The starting design is a 78-residue minibinder that lays two helices against a bacterial MIP18 family-like domain-containing protein. All structures and binding effects described here are computed predictions, not measurements.

The target sequence is: MSDEAHTGDGPVEGTPLIKPSSTGHPLHEAVVEACRTVYDPEIPVNIYDLGLVYTIEISDDNAVRVIMTLTAPGCPVAGDMPGWVADAIEPLPGVKQVDVDLTWNPPWGMEMMSDEARLELGFM

The starting binder sequence is: SLQRLLKRLKKLAKILRKKMFKARAEFNRKVRARKAAPGPPDEAEVIRDVAEFYAAHREYRGILRAIVALIKRIEALQ

The two are predicted to dock like this:
Amino acid sequence: MSDEAHTGDGPVEGTPLIKPSSTGHPLHEAVVEACRTVYDPEIPVNIYDLGLVYTIEISDDNAVRVIMTLTAPGCPVAGDMPGWVADAIEPLPGVKQVDVDLTWNPPWGMEMMSDEARLELGFM
Amino acid sequence: SLQRLLKRLKKLAKILRKKMFKARAEFNRKVRARKAAPGPPDEAEVIRDVAEFYAAHREYRGILRAIVALIKRIEALQ
Repeated sequence: MSDEAHTGDGPVEGTPLIKPSSTGHPLHEAVVEACRTVYDPEIPVNIYDLGLVYTIEISDDNAVRVIMTLTAPGCPVAGDMPGWVADAIEPLPGVKQVDVDLTWNPPWGMEMMSDEARLELGFM
Repeated sequence: SLQRLLKRLKKLAKILRKKMFKARAEFNRKVRARKAAPGPPDEAEVIRDVAEFYAAHREYRGILRAIVALIKRIEALQ
């Protein structure tokens, strides 16, 4: 069991819970921005600010792996979201391959949202 | 006053959100069209389309960050 589910430099936005994330790779920021363009079909906030993206790994050959979750397992269209994430990342210049995996552990909770997500949902 | 500034920023955020979602819808339409077209995509066109959408998205998120910071500043004065 890892006590570093939240990254050490703790960005206030949807902090990834599962380490490691590839924060030093030149494509990292572009991949994060691509994730921010993907919106949850039930909650009108991007999935990165919701805290649904747990891990971003980028290899030296520019292969991208994303580990993410969903807000609820019962949403009928939410199973398409990994494909939407891949579709957002694939056209980025330099990206060679994209794999997006779902996890349910840890389960998502509202505490994982960024302040921007909280603002958008009226909790601020 | 800070409360008047907050109201103005929230108004601007609504405008920028609409602009961002329009840009997102247009970008997604272009991606679907390129996937349906024969042959490789025009790289210069792809770069331009990404830049246009991401500029609108950055603008909207920038306003959200400013509003969050302002709310925290107002709360600290209470």

On the binder's first helix, Met20, Phe21 and Arg24 gather around target Tyr39, while Arg17 reaches target Pro44 and Glu120. The second helix runs past target Glu33, Arg36 and Thr37, then presents Leu64, Ile67, Val68 and Ile71 to a patch formed by target Asp115, Glu116, Leu119, Glu120 and Met124. Each variant is compared with the parent sequence, meaning the best design so far.

Tyr54Ile replaces a second-helix tyrosine that rests against target Glu33 and Thr37. Grafting it onto the parent sequence loosens the predicted grip on the target. The isoleucine finds no lasting contact, and binder His57 loses its hydrogen bond to the backbone of target Arg36. These losses apparently outweigh a new salt bridge between binder Arg61 and target Glu116, and the tyrosine stays.

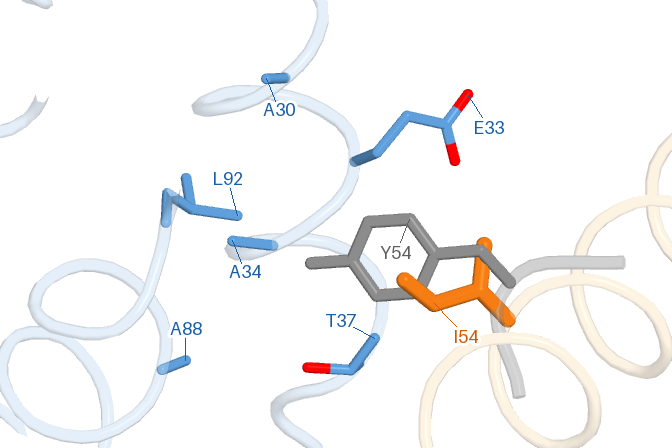
Tyr54Ile is shown with the old side chain in gray, the new one in orange and target residues, including Glu33 and Thr37, in blue. Dashes in these pictures mark polar contacts in a single prediction; only those that persist from model to model count as bonds in the text.

Val31Phe enlarges a first-helix residue that has no stable contact with the target. For this variant, binding is expected to be on par with the parent sequence's. The ring reaches target Asp87, but a nonpolar group probably gains little beside a carboxylate, and the substitution is not kept.

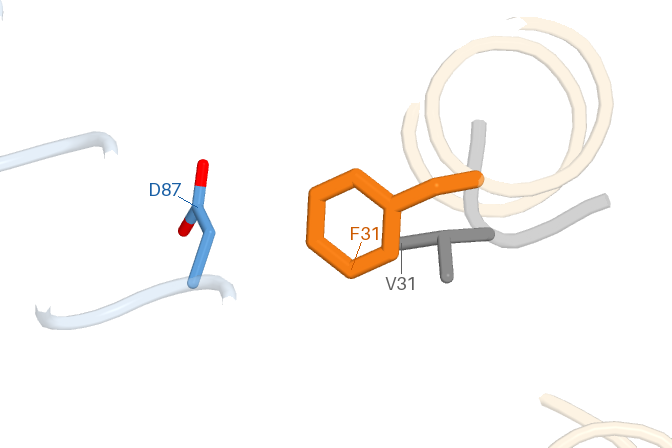
Val31Phe is shown beside target Asp87.

Val68Ala trims a second-helix residue nestled among target Asp115, Glu116, Leu119 and Met124. The predicted effect on binding is strongly unfavorable. The binder can no longer be placed reliably on the target, suggesting that the valine's methyl groups supply important packing.

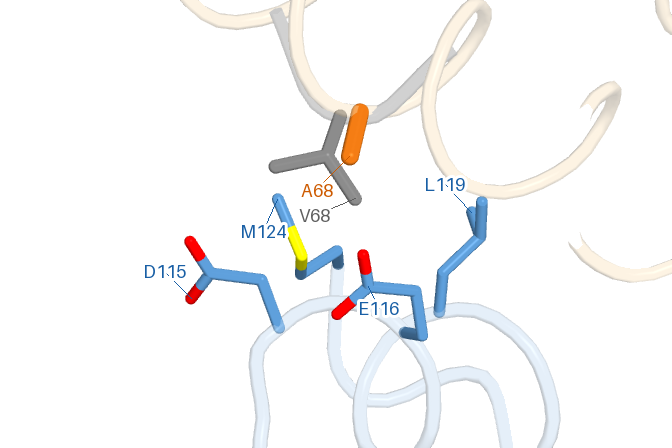
Val68Ala is shown among target Asp115, Glu116, Leu119 and Met124.

Val68Tyr, built from the same parent sequence, puts a phenolic ring where the valine meets that patch. This variant is predicted to be much the weaker binder. It too lacks a dependable binding geometry, plausibly because the ring exceeds the available space, so the valine remains.

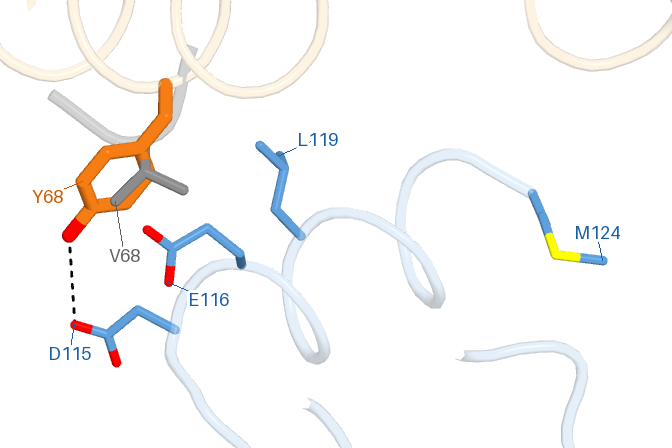
Val68Tyr is shown with target Asp115, Glu116, Leu119 and Met124.

Arg17Trp removes a first-helix arginine that donates a hydrogen bond to the backbone of target Pro44 and pairs with target Glu120. Here predicted binding is down. Tryptophan holds no steady contact, and binder Phe21 and Leu64 part from target Tyr39 and Leu119, respectively. New packing of binder Val50 on target Pro91 and binder Tyr54 on target Ala34 seems unable to replace the lost interactions, and the arginine is retained.

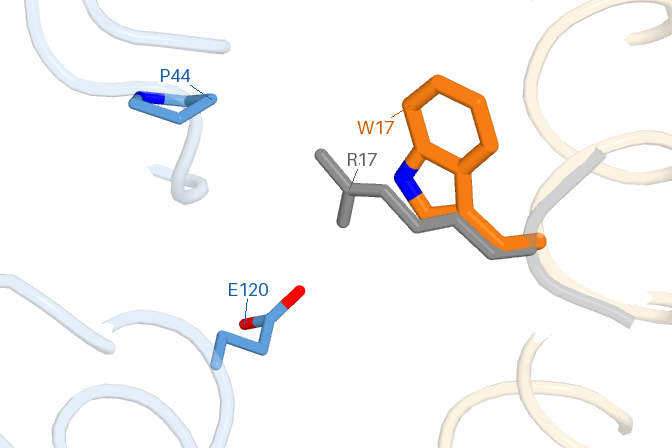
Arg17Trp is shown near target Pro44 and Glu120.

Ile67Tyr changes a second-helix residue that leans on target Leu119. Introducing it into the parent sequence weakens the modelled hold on the target. Tyrosine still meets that leucine, but binder Leu64 no longer does, and binder Val68 loses target Met124. The ring may preserve its own contact at its neighbours' expense.

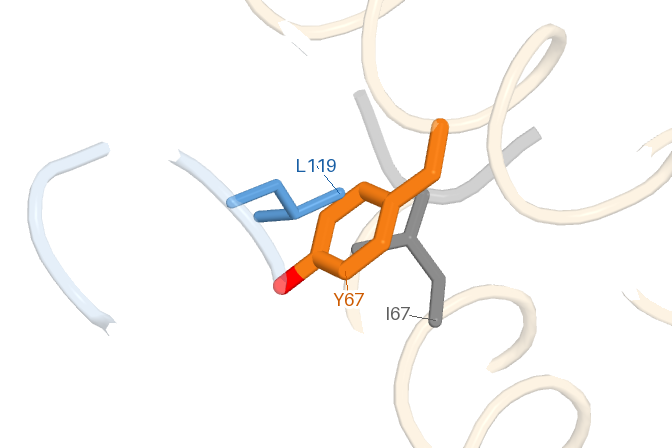
Ile67Tyr is shown beside target Leu119.

Ile67Gly removes altogether the side chain that lies against target Leu119. For this variant, expected binding is about equal to the parent sequence's. Glycine only grazes the leucine, which implies that the isoleucine's contact contributes little overall. With no clear gain, the parent sequence stands.

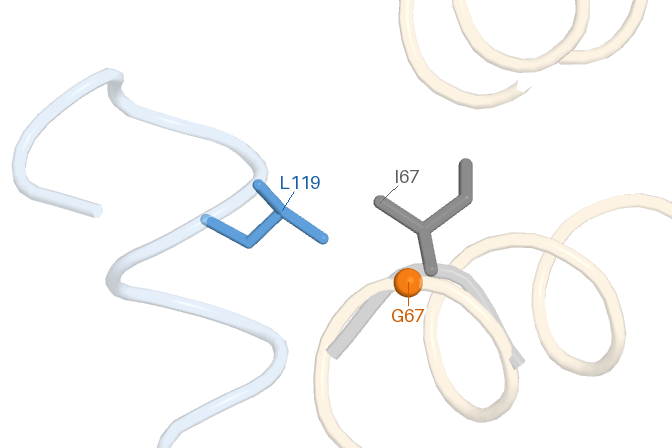
Ile67Gly is shown with target Leu119.

Ile47Ala shortens a second-helix residue that just brushes target Pro93. The predicted verdict on binding is favorable, and the substitution enters the parent sequence. Alanine makes no persistent target contact, so the contacts do not explain the gain. Its high helix propensity or smaller bulk may help the helix settle.

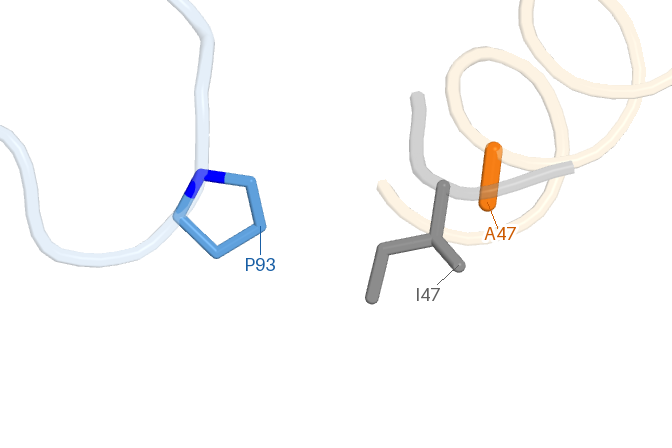
Ile47Ala is shown near target Pro93.

Val68Phe, built on the new parent sequence, places a nonpolar ring where valine touches target Asp115, Glu116, Leu119 and Met124. It is modelled as a far weaker binder. No trustworthy arrangement of the complex emerges, which points to bulk rather than the hydroxyl as the likely difficulty with tyrosine here.

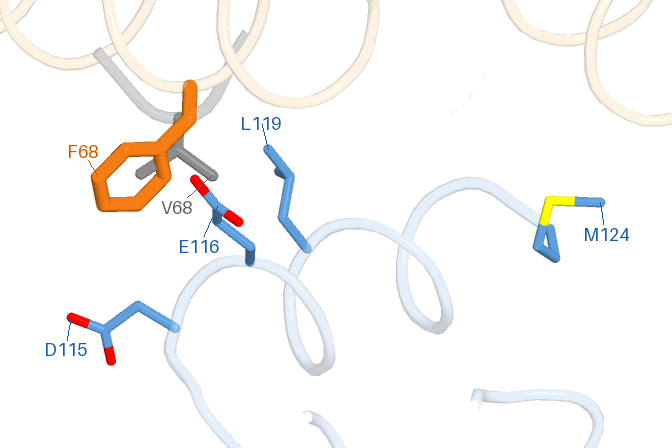
Val68Phe is shown among target Asp115, Glu116, Leu119 and Met124.

Ile71Met exchanges the second-helix isoleucine lying against target Met124 for a longer, more flexible residue. The prediction is that binding falls. Methionine keeps the contact and binder His57 gains one with target Tyr39, but binder Leu64 separates from target Glu116 and Leu119. The stiffer isoleucine, which is kept, may seat this part of the helix better.

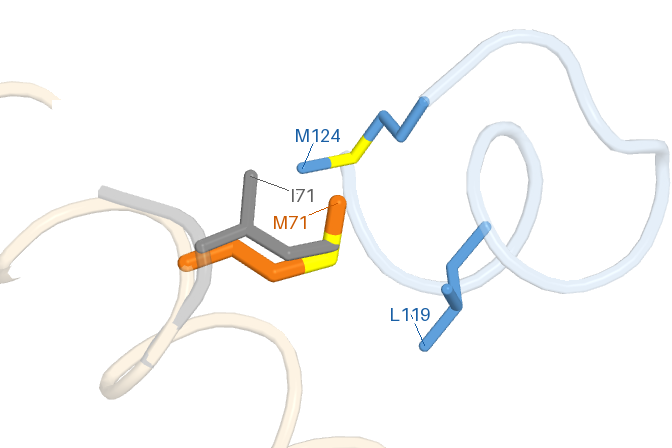
Ile71Met is shown with target Leu119 and Met124.

Tyr54Ile is now made in the parent sequence carrying Ala47, again replacing the ring that contacts target Glu33 and Thr37. Grafting it on tightens the predicted grip, and it is carried forward. Isoleucine now packs against target Glu33, and binder Val50 meets target Pro91. Binder His57 gives up its hydrogen bond and packing with target Arg36 for contact with target Thr37. Since only Ile47Ala distinguishes this variant from the earlier Tyr54Ile, the effect at position 54 depends on position 47. Reducing both side chains may let the helix sit in a way that one reduction alone does not allow.

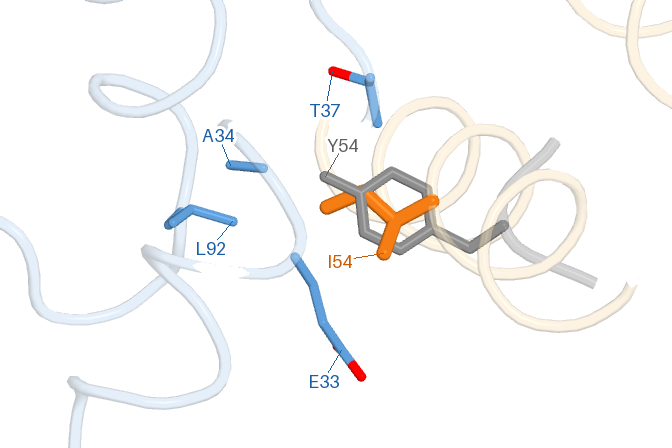
Tyr54Ile is shown with target Glu33, Ala34, Thr37 and Leu92.

Ile67Leu moves the branch point of the side chain resting on target Leu119 without changing its size. For this variant, binding is expected to be far weaker than the parent sequence's. The local contact survives, but binder Ile71 loses target Met124. Because glycine is tolerated while leucine and tyrosine are not, bulk branching farther from the backbone may disturb neighbouring packing, although the contacts do not account for so large a penalty.

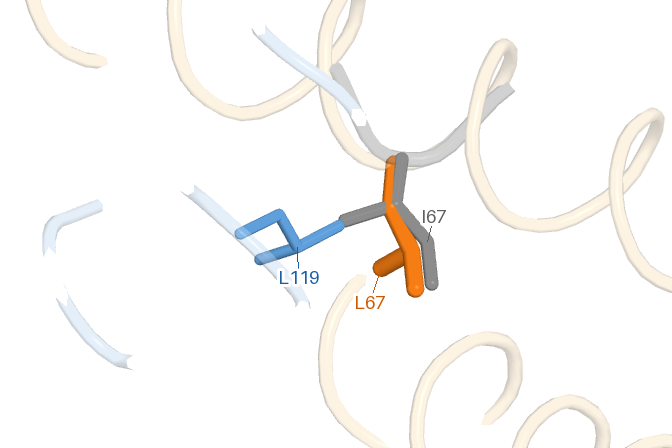
Ile67Leu is shown beside target Leu119.

Met20Ser puts a small polar residue in place of the first-helix methionine that lies on target Tyr39. The computed effect on binding is highly unfavorable. The binder's position becomes uncertain, probably because serine cannot supply methionine's reach and nonpolar surface against the aromatic ring. The methionine stays.

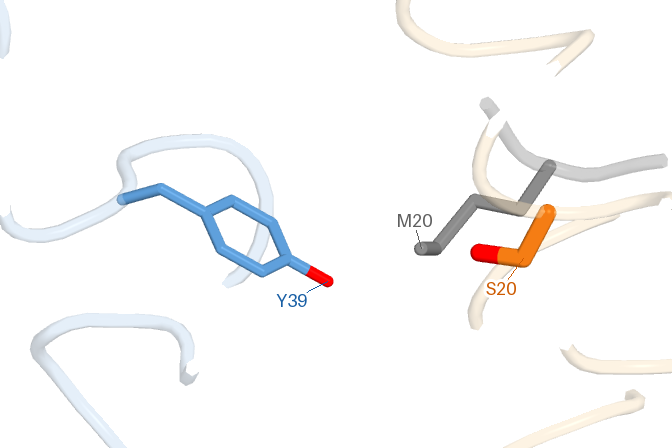
Met20Ser is shown near target Tyr39.

The Phe53Asn variant replaces a second-helix ring packed against target Thr37 with a small amide. It is predicted to be the stronger binder and becomes the parent sequence. Asparagine makes only glancing contact with the threonine, so added packing at this position is not the explanation. Less bulk, or a more polar neighbour for the threonine hydroxyl, may suit this surface.

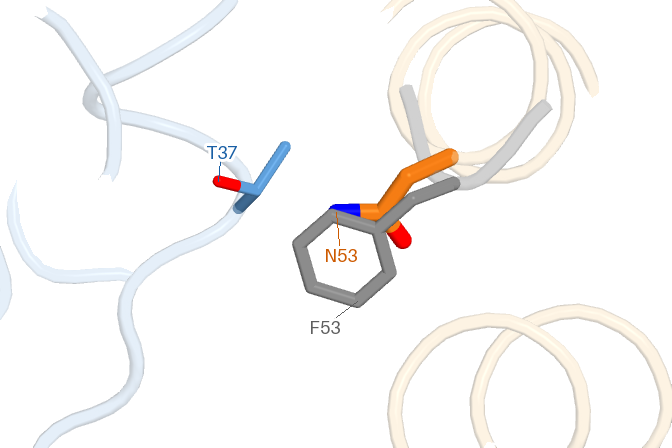
Phe53Asn is shown beside target Thr37.

Val68His introduces a polar ring at the valine's site among target Asp115, Glu116, Leu119 and Met124. Here predicted binding is sharply down. Histidine retains only target Asp115 and Leu119, while binder Leu64 and Ile71 lose target Leu119 and Met124, respectively, and binder Arg61 loses its salt bridge to target Glu116. Binder Arg58 and Arg61 gain contacts with target Glu33, as does binder Val31 with target Asp87. The ring appears to shift the binder away from its close fit, and the valine is retained.

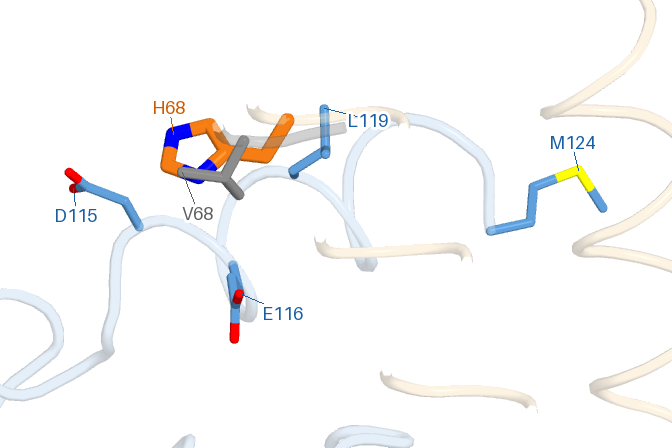
Val68His is shown with target Asp115, Glu116, Leu119 and Met124.

Ala37Arg adds a positive charge at a binder loop position with no regular target contact. Adding it to the parent sequence leaves the predicted grip essentially unchanged. The arginine likewise finds no partner, presumably because it lies too far from the target's acidic groups, and it is not adopted.

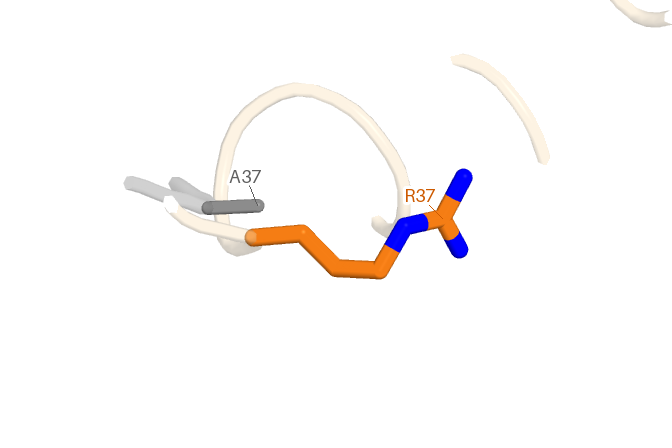
Ala37Arg is shown with no target residue close enough to draw.

The best design overall is Ile47Ala + Phe53Asn + Tyr54Ile, which has a confidently modelled interface and is predicted to bind far better than the starting design.

Its sequence is: SLQRLLKRLKKLAKILRKKMFKARAEFNRKVRARKAAPGPPDEAEVARDVAENIAAHREYRGILRAIVALIKRIEALQ

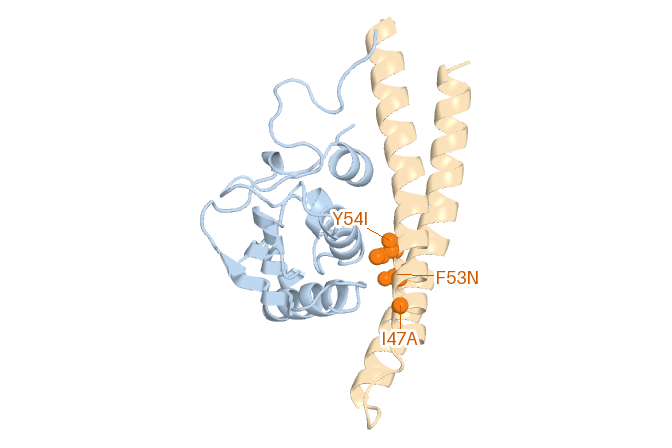
The whole final complex is shown with the target in pale blue, the binder in pale orange and the side chains that differ from the start as orange spheres.

The predictions favor a binder that preserves two packing regions. Against target Tyr39, binder Met20 supplies a long nonpolar side chain that serine cannot replace, supported by Phe21 and Arg24. Around target Leu119 and Met124, the favored binder residues are the aliphatic Leu64, Val68 and Ile71. Position 68 needs a compact branched side chain, with alanine seemingly too small and rings too large, and position 71 prefers isoleucine to methionine. Position 67 accepts isoleucine or glycine, but leucine and tyrosine are best avoided.

Around this packing, the models pair basic binder residues with target carboxylates: Arg17 with Glu120, Arg58 with Glu33, Arg61 with Asp49 and Glu116, and Lys72 with Asp115, although only Arg17 is probed directly. Extra bulk or charge at peripheral binder positions 31 and 37 brings no predicted benefit. Where the second helix passes target Pro93, Thr37 and Glu33, the predictions favor smaller binder side chains: alanine at 47, asparagine at 53 and, provided Ala47 is present, isoleucine at 54.